# Changing a minibinder against a bacterial CRM domain protein

An isoleucine on a strand stood out at this site on a bacterial CRM domain-containing protein, a greasy side chain on a surface rich in lysine and arginine. A 76-residue minibinder was modelled against that surface and changed round by round, always starting from the best design so far, called the baseline.

Target sequence: MATEKKVHKYSEVLTSEQKAKLKGLAHHLKPVVQVGSQGFSETVGKEIALALEKHELIKIQLPGNSDADAKKSQEKELNDILPVHSHLVGRIGRSVILYFEKEPGDAKITLKSL

Starting binder: QLHLRTLNEDAMFKAVFEEFKDKFSGSFSEKELKKILYDVIDEVFYNLPDDYENMDPYKVYQKVQKRAEEELKKRQ

Folding the sequences together gives this model.
Amino acid sequence: MATEKKVHKYSEVLTSEQKAKLKGLAHHLKPVVQVGSQGFSETVGKEIALALEKHELIKIQLPGNSDADAKKSQEKELNDILPVHSHLVGRIGRSVILYFEKEPGDAKITLKSL
Amino acid sequence: QLHLRTLNEDAMFKAVFEEFKDKFSGSFSEKELKKILYDVIDEVFYNLPDDYENMDPYKVYQKVQKRAEEELKKRQ
């Protein structure tokens, strides 16, 4: 009954190799959330969080944007609403890949296995 | 010869690494070379336009190839 649970140390930053391997795994995924012109509402944020919990690795689609500053602003806003231990893995065009790091006992995709 | 069917960062890495691994092996360890190539590919893909799927994958490969060579020569 007095068994202490070992604390998993979550990654703060993904390496370039980890990001590339996660992007490879995500290549054929369809976006599970499409973010409209209204941006990151509470409802959209909850959808993203639920999808990350369920699938761990997801693709989402952002509103179209050709301006580099606007893209960075979208990504900053996205990062502000992501669950703890989630990562913006990468972006190509409107598609963004997100990864949620679960404890190893619960995870389908672990960074150690990459 | 390169056979890219779609814009895929992992496929792009494999193609560019095979091209560059022997050319720069004297200057960089395999680990260092891989890291630099991953970073270059991430940079190029991040800067692609929203309609990137209409682009010829070979043209994107050429951008990666040019940027990778520039970066590797700079760090040599």
């Amino acid at each position: 009954m007095a068994t202490e649970k070992k604390v998993h140390k979550y990654s703060e930053v993904l390496t370039s190799e980890q990001k590339a391997k996660l992007k490879g795994l995500a290549h054929h995924l369809k976006p599970v959330v499409q973010v409209g012109s209204q941006g990151f509402s509470e409802t959209v944020g909850k959808e993203i969080a639920l999808a990350l919990e369920k699938h761990e690795l997801i693709k989402i689609q952002l509103p179209g944007n050709s301006d580099a500053d606007a893209k960075k602003s979208q990504e900053k806003e996205l990062n502000d609403i992501l669950p703890v231990h989630s990562h913006l893995v990468g972006r190509i065009g409107r598609s963004v890949i997100l990864y949620f790091e679960k404890e190893p006992g619960d995870a389908k995709i672990t960074l150690k296995s990459l | 010869q390169l056979h890219l069917r779609t814009l895929n960062e992992d496929a792009m890495f494999k193609a560019v690494f095979e091209e560059f691994k022997d050319k720069f092996s004297g200057s960089f360890s395999e680990k260092e070379l891989k890291k630099i190539l991953y970073d270059v590919i991430d940079e190029v893909f991040y800067n692609l336009p929203d309609d990137y799927e209409n682009m010829d994958p070979y043209k994107v490969y050429q951008k990666v190839q040019k940027r990778a060579e520039e970066e590797l020569k700079k760090r040599q």

Every structure and outcome here came from a computer prediction of the interface, and none was measured.

In the starting model, binder residues F45, L48 and Y52 gathered around that isoleucine, target I92. Binder E9 and D42 formed salt bridges with target K23, while binder Y38 lay against target S16, E17 and A20.

Round 1. With D50→N, the binder was predicted to bind much more weakly. In the loop after helix 2, D50 had hydrogen-bonded to the backbone of target N65 and rested against R94, whereas the variant could not be placed reliably. Asparagine keeps the shape but drops the charge, so a negative charge probably mattered beside this arginine.

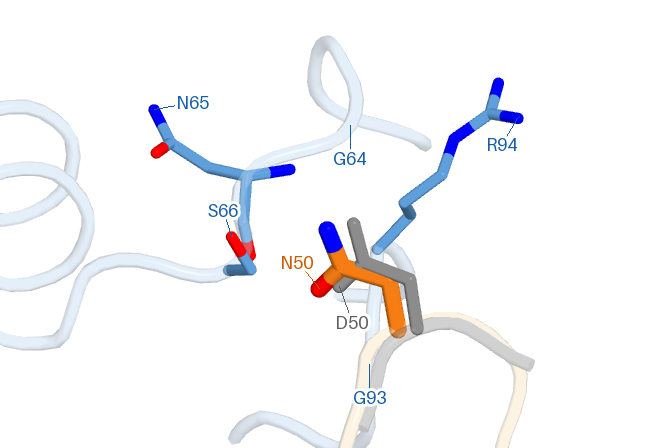
D50→N laid onto the earlier pose, with the old side chain gray, the new one orange, and target residues including G64, N65 and R94 blue. Dashes in these pictures mark polar contacts in a single prediction; a bond that most other predictions lack is treated as absent in the text.

Round 2. L7→A left predicted binding about the same. Both side chains only grazed target H27 from the binder's opening loop, suggesting that leucine's bulk added little. The baseline kept L7.

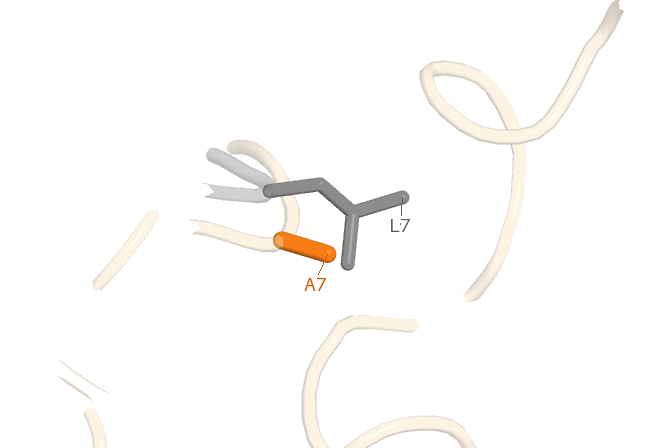
L7→A, with no target residue near enough to draw.

Round 3. N8→S made no real difference to predicted binding and was set aside. Serine leaned on target H27 as asparagine had, so a smaller polar residue seemed adequate in this loop.

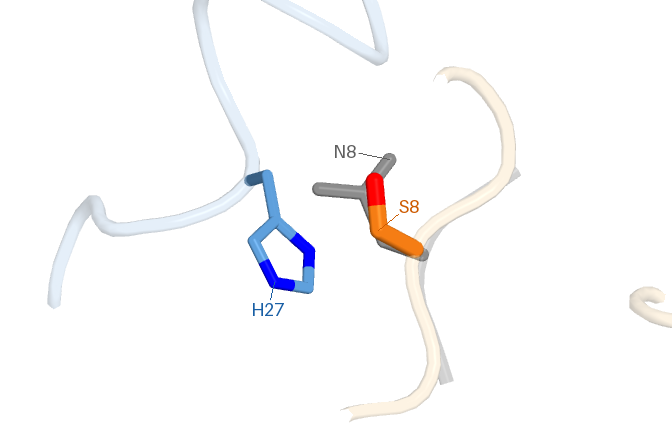
N8→S beside target H27.

Round 4. The combination of D42→L, F45→Y and L48→F was predicted to bind far more weakly. It removed helix 2's salt bridge to target K23 and enlarged both that helix's F45 and the loop's L48, which had sat against target I92. No dependable pose emerged, and lost charge, crowding or both could have been responsible.

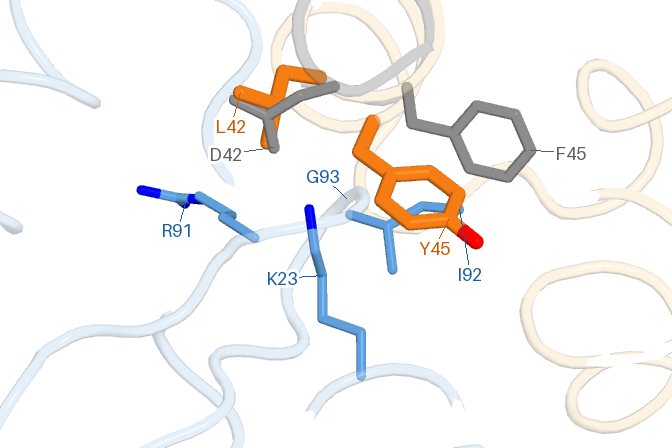
F45→Y and D42→L overlaid on the earlier pose, with target K23, R91, I92 and G93.

Round 5. Pairing D10→E with S25→L left predicted binding essentially level, and neither was kept. In helix 1, position 10 traded a faint touch on target G24 for equally faint ones on A20 and K21. Position 25 had no lasting contact either way.

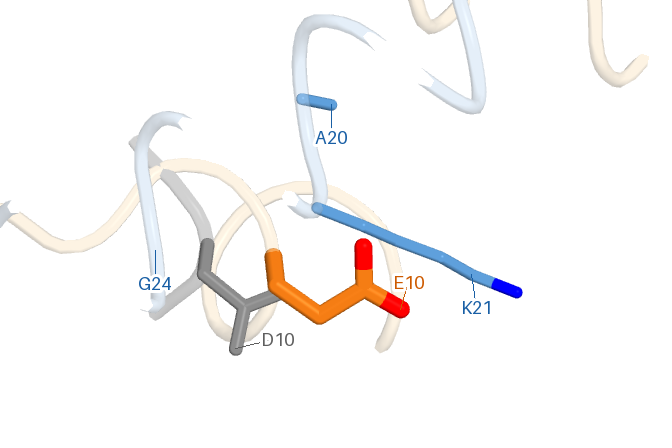
D10→E near target A20, K21 and G24.

Round 6. Much weaker binding was predicted for N8→I with Y52→I. The original loop residues had lain against the target, N8 on H27 and Y52 on I92 and G93, but the variant's placement was uncertain. A branched isoleucine may cover a glycine less well than a flat ring does, although neither change was tested alone.

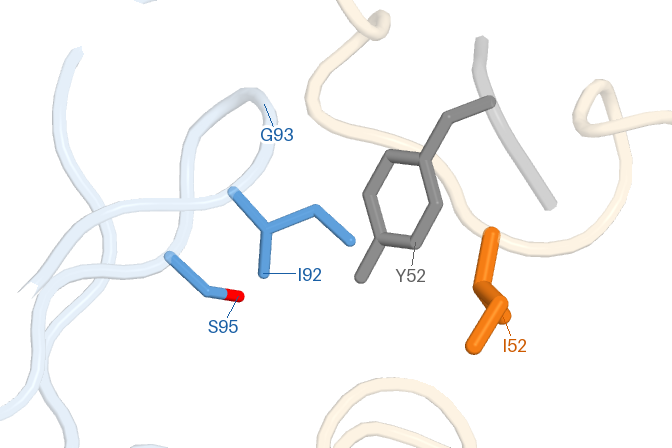
Y52→I overlaid on the earlier pose, with target I92, G93 and S95.

Round 7. A variant carrying D42→W, L48→A and D50→N was predicted to bind far more weakly. It had no trustworthy pose, having given up the acids beside target K23 and R94 and most of the leucine on I92. D50→N had been very costly by itself, so the other changes' share was unclear.

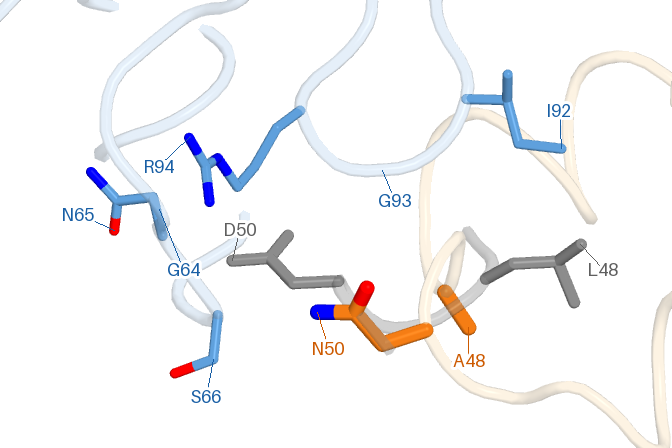
D50→N and L48→A on the earlier pose, with target residues including N65, I92 and R94.

Round 8. Together, L7→I, E9→Q and D42→L sharply weakened predicted binding. L7 had only brushed target H27, but E9 and D42 had both paired with target K23. Leaving that lysine without its acidic partners was a plausible cause, though the changes were not separated and the new pose was unreliable.

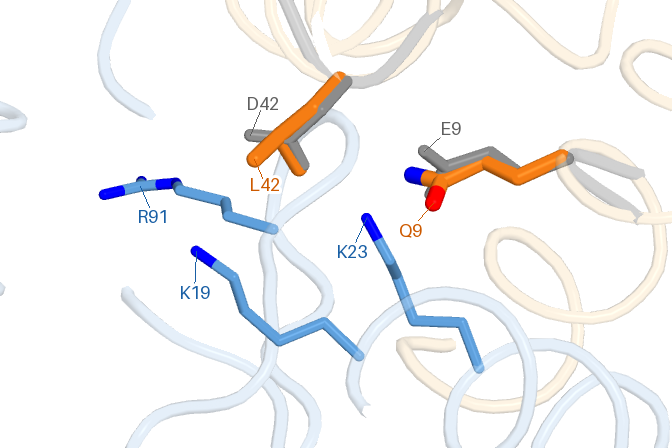
D42→L and E9→Q on the earlier pose, with target K19, K23 and R91.

Round 9. After N8→Q, the design was predicted to bind about as tightly as before. Glutamine stayed against target H27 and added a hydrogen bond to it. Such a bond may merely replace one to water, which could explain the lack of gain. N8 stayed.

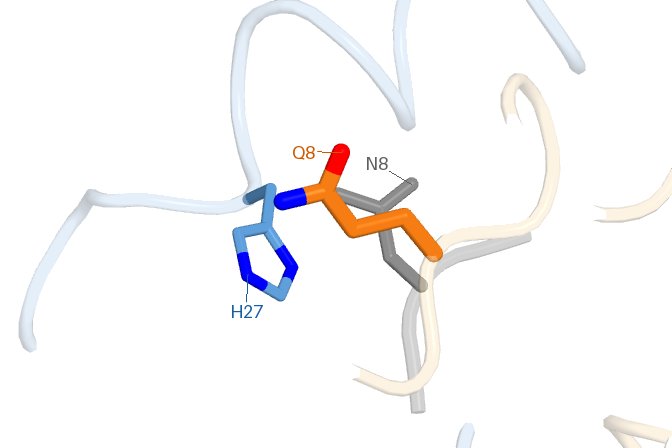
N8→Q beside target H27.

Round 10. N8→D with L48→I was predicted to bind more weakly. The first put a charge where asparagine had met target H27, and the second moved the branch point of a side chain on target I92. The model was too uncertain to show new contacts, and the starting design remained the baseline.

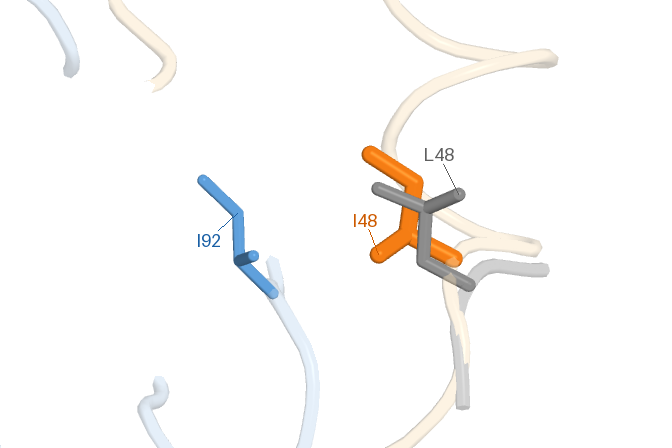
L48→I beside target I92.

Round 11. On its own, L48→F gave much weaker predicted binding. Leucine had fitted against target I92, whereas the phenylalanine variant found no convincing placement. Both are hydrophobic, so size or shape was the likely problem, and this change could have sufficed to explain round 4.

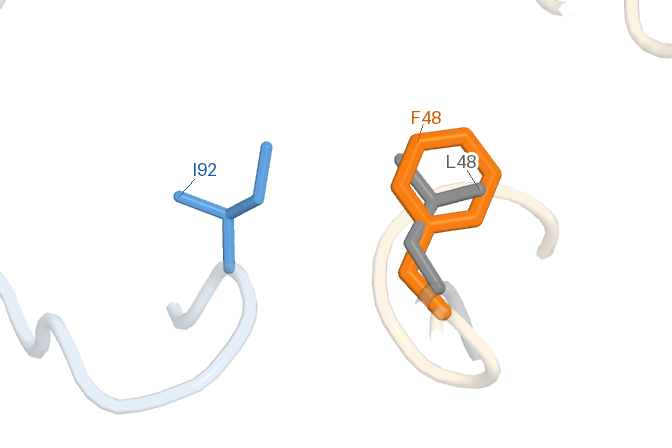
L48→F overlaid on the earlier pose, next to target I92.

Round 12. With T6→D and F13→Y, the binder was predicted to bind more tightly, and both changes entered the baseline. Their own contacts did not explain why: loop position 6 lost its hydrogen bond to target H27, and position 13 in helix 1 had no steady contact before or after. The benefit may have been indirect, since binder R5 gained a backbone hydrogen bond to target H27 and binder K34 a salt bridge with target E17.

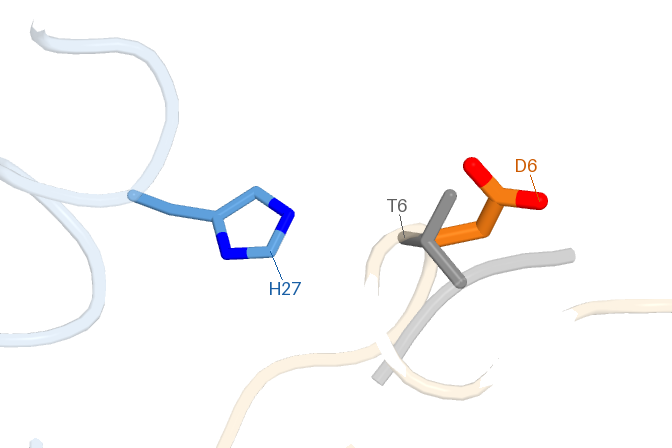
T6→D beside target H27.

Round 13. L7→G, E9→P and N47→D produced a design predicted to bind much more tightly, and all three were carried forward. In helix 1, proline gave up E9's salt bridge but nestled against target K23, H27 and I92. G7 still only skimmed target H27, and D47 in helix 2 now grazed target K71. Elsewhere, binder Y13 settled on target A20 and hydrogen-bonded to K23, the backbone bond to H27 passed from binder R5 to D6, and binder D39 lost its bond to target S16. A compact, rigid proline spanning the target's helix and strand was an appealing explanation, but no variant isolated it.

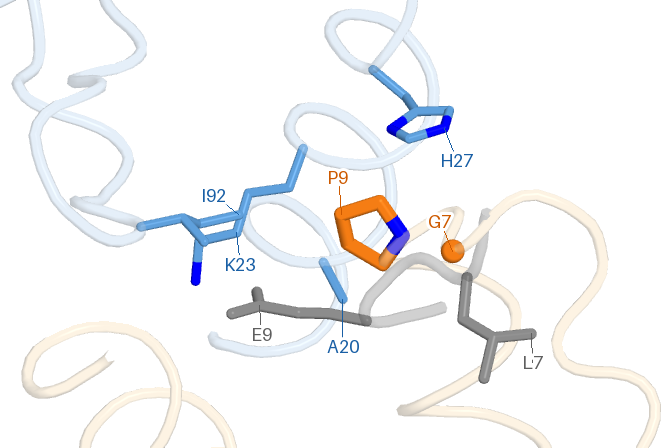
E9→P and L7→G with target A20, K23, H27 and I92.

Round 14. Predicted binding became far weaker with P9→G and Y46→T. Glycine removed the ring that had met target K23, H27 and I92. Threonine was probably too short to replace Y46 of helix 2, which had lain across target K71, E75 and R91 and hydrogen-bonded to E75. The variant lacked a reliable pose, and either loss could have mattered.

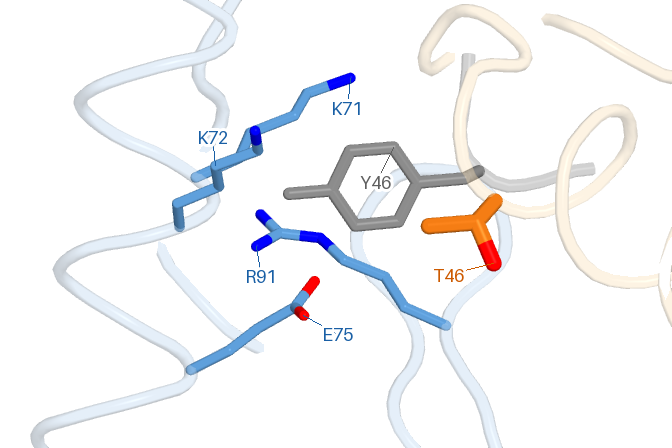
Y46→T with target K71, K72, E75 and R91.

Round 15. D10→Y was predicted to bind more tightly and became the new baseline. Aspartate had scarcely reached target A20, K21 and G24, whereas tyrosine lay against A20 and K21 and hydrogen-bonded to E17. Binder Y38 also gained a bond to E17, and binder K14 no longer sat close to the like-charged target K21. Since glutamate had made little difference in round 5, the ring and hydroxyl probably offered more than extra length did.

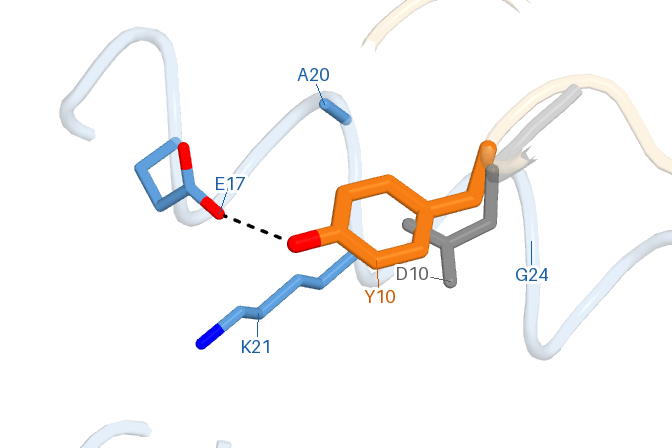
D10→Y with target E17, A20, K21 and G24.

Round 16. For Y13→L with Y46→H, the prediction was much weaker binding. Leucine lost tyrosine's packing and hydrogen bond with target K23 and hardly reached A20. Histidine kept the bonds to target K71 and E75, packed against K72 in place of E75, and added a backbone bond with R91. Although binder D6 and L48 gained hydrogen bonds, P9 left target I92, and Y10 and Y38 lost their bonds to target E17. This suggested a loosening around helix 1, without showing which change caused it.

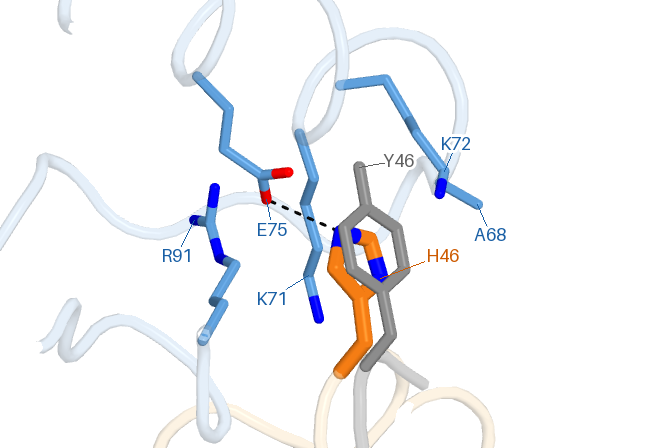
Y46→H with target A68, K71, K72, E75 and R91.

Round 17. S29→T had no appreciable effect on predicted binding and was not adopted. Neither residue made a lasting target contact from this loop, so the extra methyl group presumably had nothing to act on.

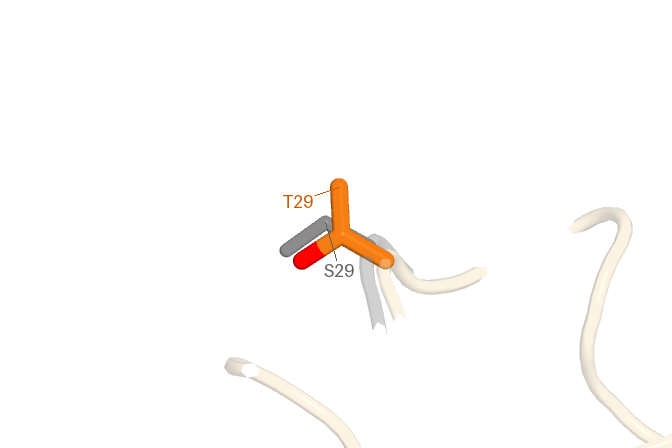
S29→T, with no target residue close enough to show.

Round 18. The trio E53→P, Q62→L and E70→K was predicted to bind more weakly and was dropped. Loop position 53 lost a glancing contact with target K59, while the helix 3 positions never steadily touched the target. Farther off, binder P9 and Y13 lost their packing on target I92 and A20 respectively, and binder Y10 its bond to target E17. An indirect shift in shape or charge may have been responsible.

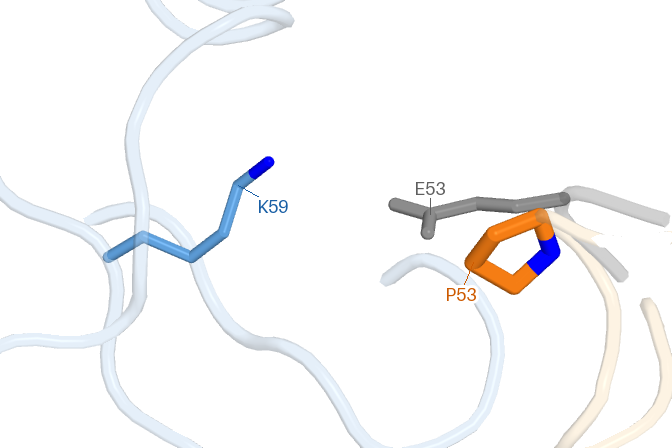
E53→P near target K59.

Round 19. P9→R was predicted to bind far more weakly. Proline had been tucked against target K23, H27 and I92, but the variant could not be positioned with confidence. A long, positive arginine probably fitted poorly and repelled K23, which the original glutamate had attracted.

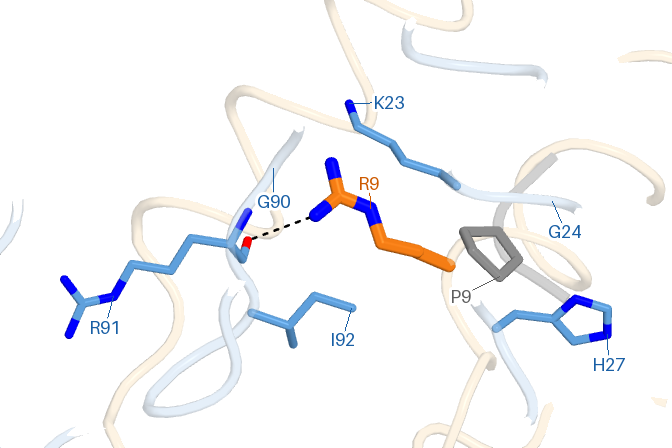
P9→R with target residues including K23, H27, R91 and I92.

The best design overall came from round 15 and carried T6→D, L7→G, E9→P, D10→Y, F13→Y and N47→D. It had a confidently modelled interface and was predicted to bind much more tightly than the start.

Final binder: QLHLRDGNPYAMYKAVFEEFKDKFSGSFSEKELKKILYDVIDEVFYDLPDDYENMDPYKVYQKVQKRAEEELKKRQ

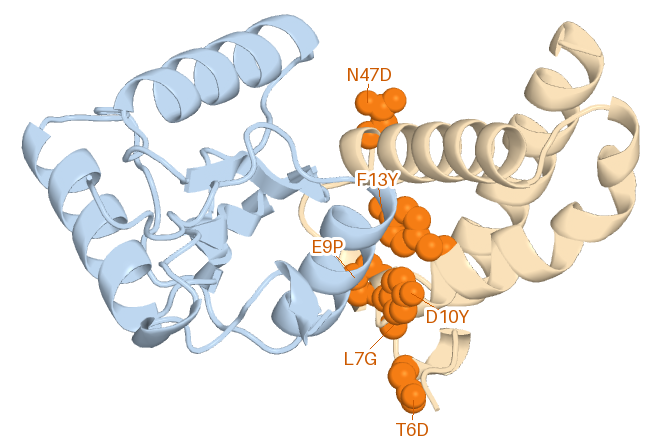
The final complex, with the target pale blue, the binder pale orange and side chains that differ from the start as orange spheres.

Along the target helix running through E17, A20, K23 and H27, the predictions favored a compact proline at binder position 9 and tyrosines at 10, 13 and 38, which can both pack and hydrogen-bond. Matching charges accompanied them, with binder D42 facing target K23 and binder K34 facing target E17. Around target I92 they favored keeping aromatic F45 and Y52, along with leucine at 48, although it was no longer among the main final contacts. They also favored tyrosine at 46 against target K71, E75 and R91, and aspartate at 50 beside target N65 and R94.

Single changes gave the clearest support at binder positions 9, 10, 48 and 50, while the other preferences rested on combined changes or modelled contacts. Positions 7, 8, 25 and 29 tolerated some substitution. The predictions argued most directly against an arginine at 9, a bulky ring at 48 and a neutral amide in place of the acid at 50.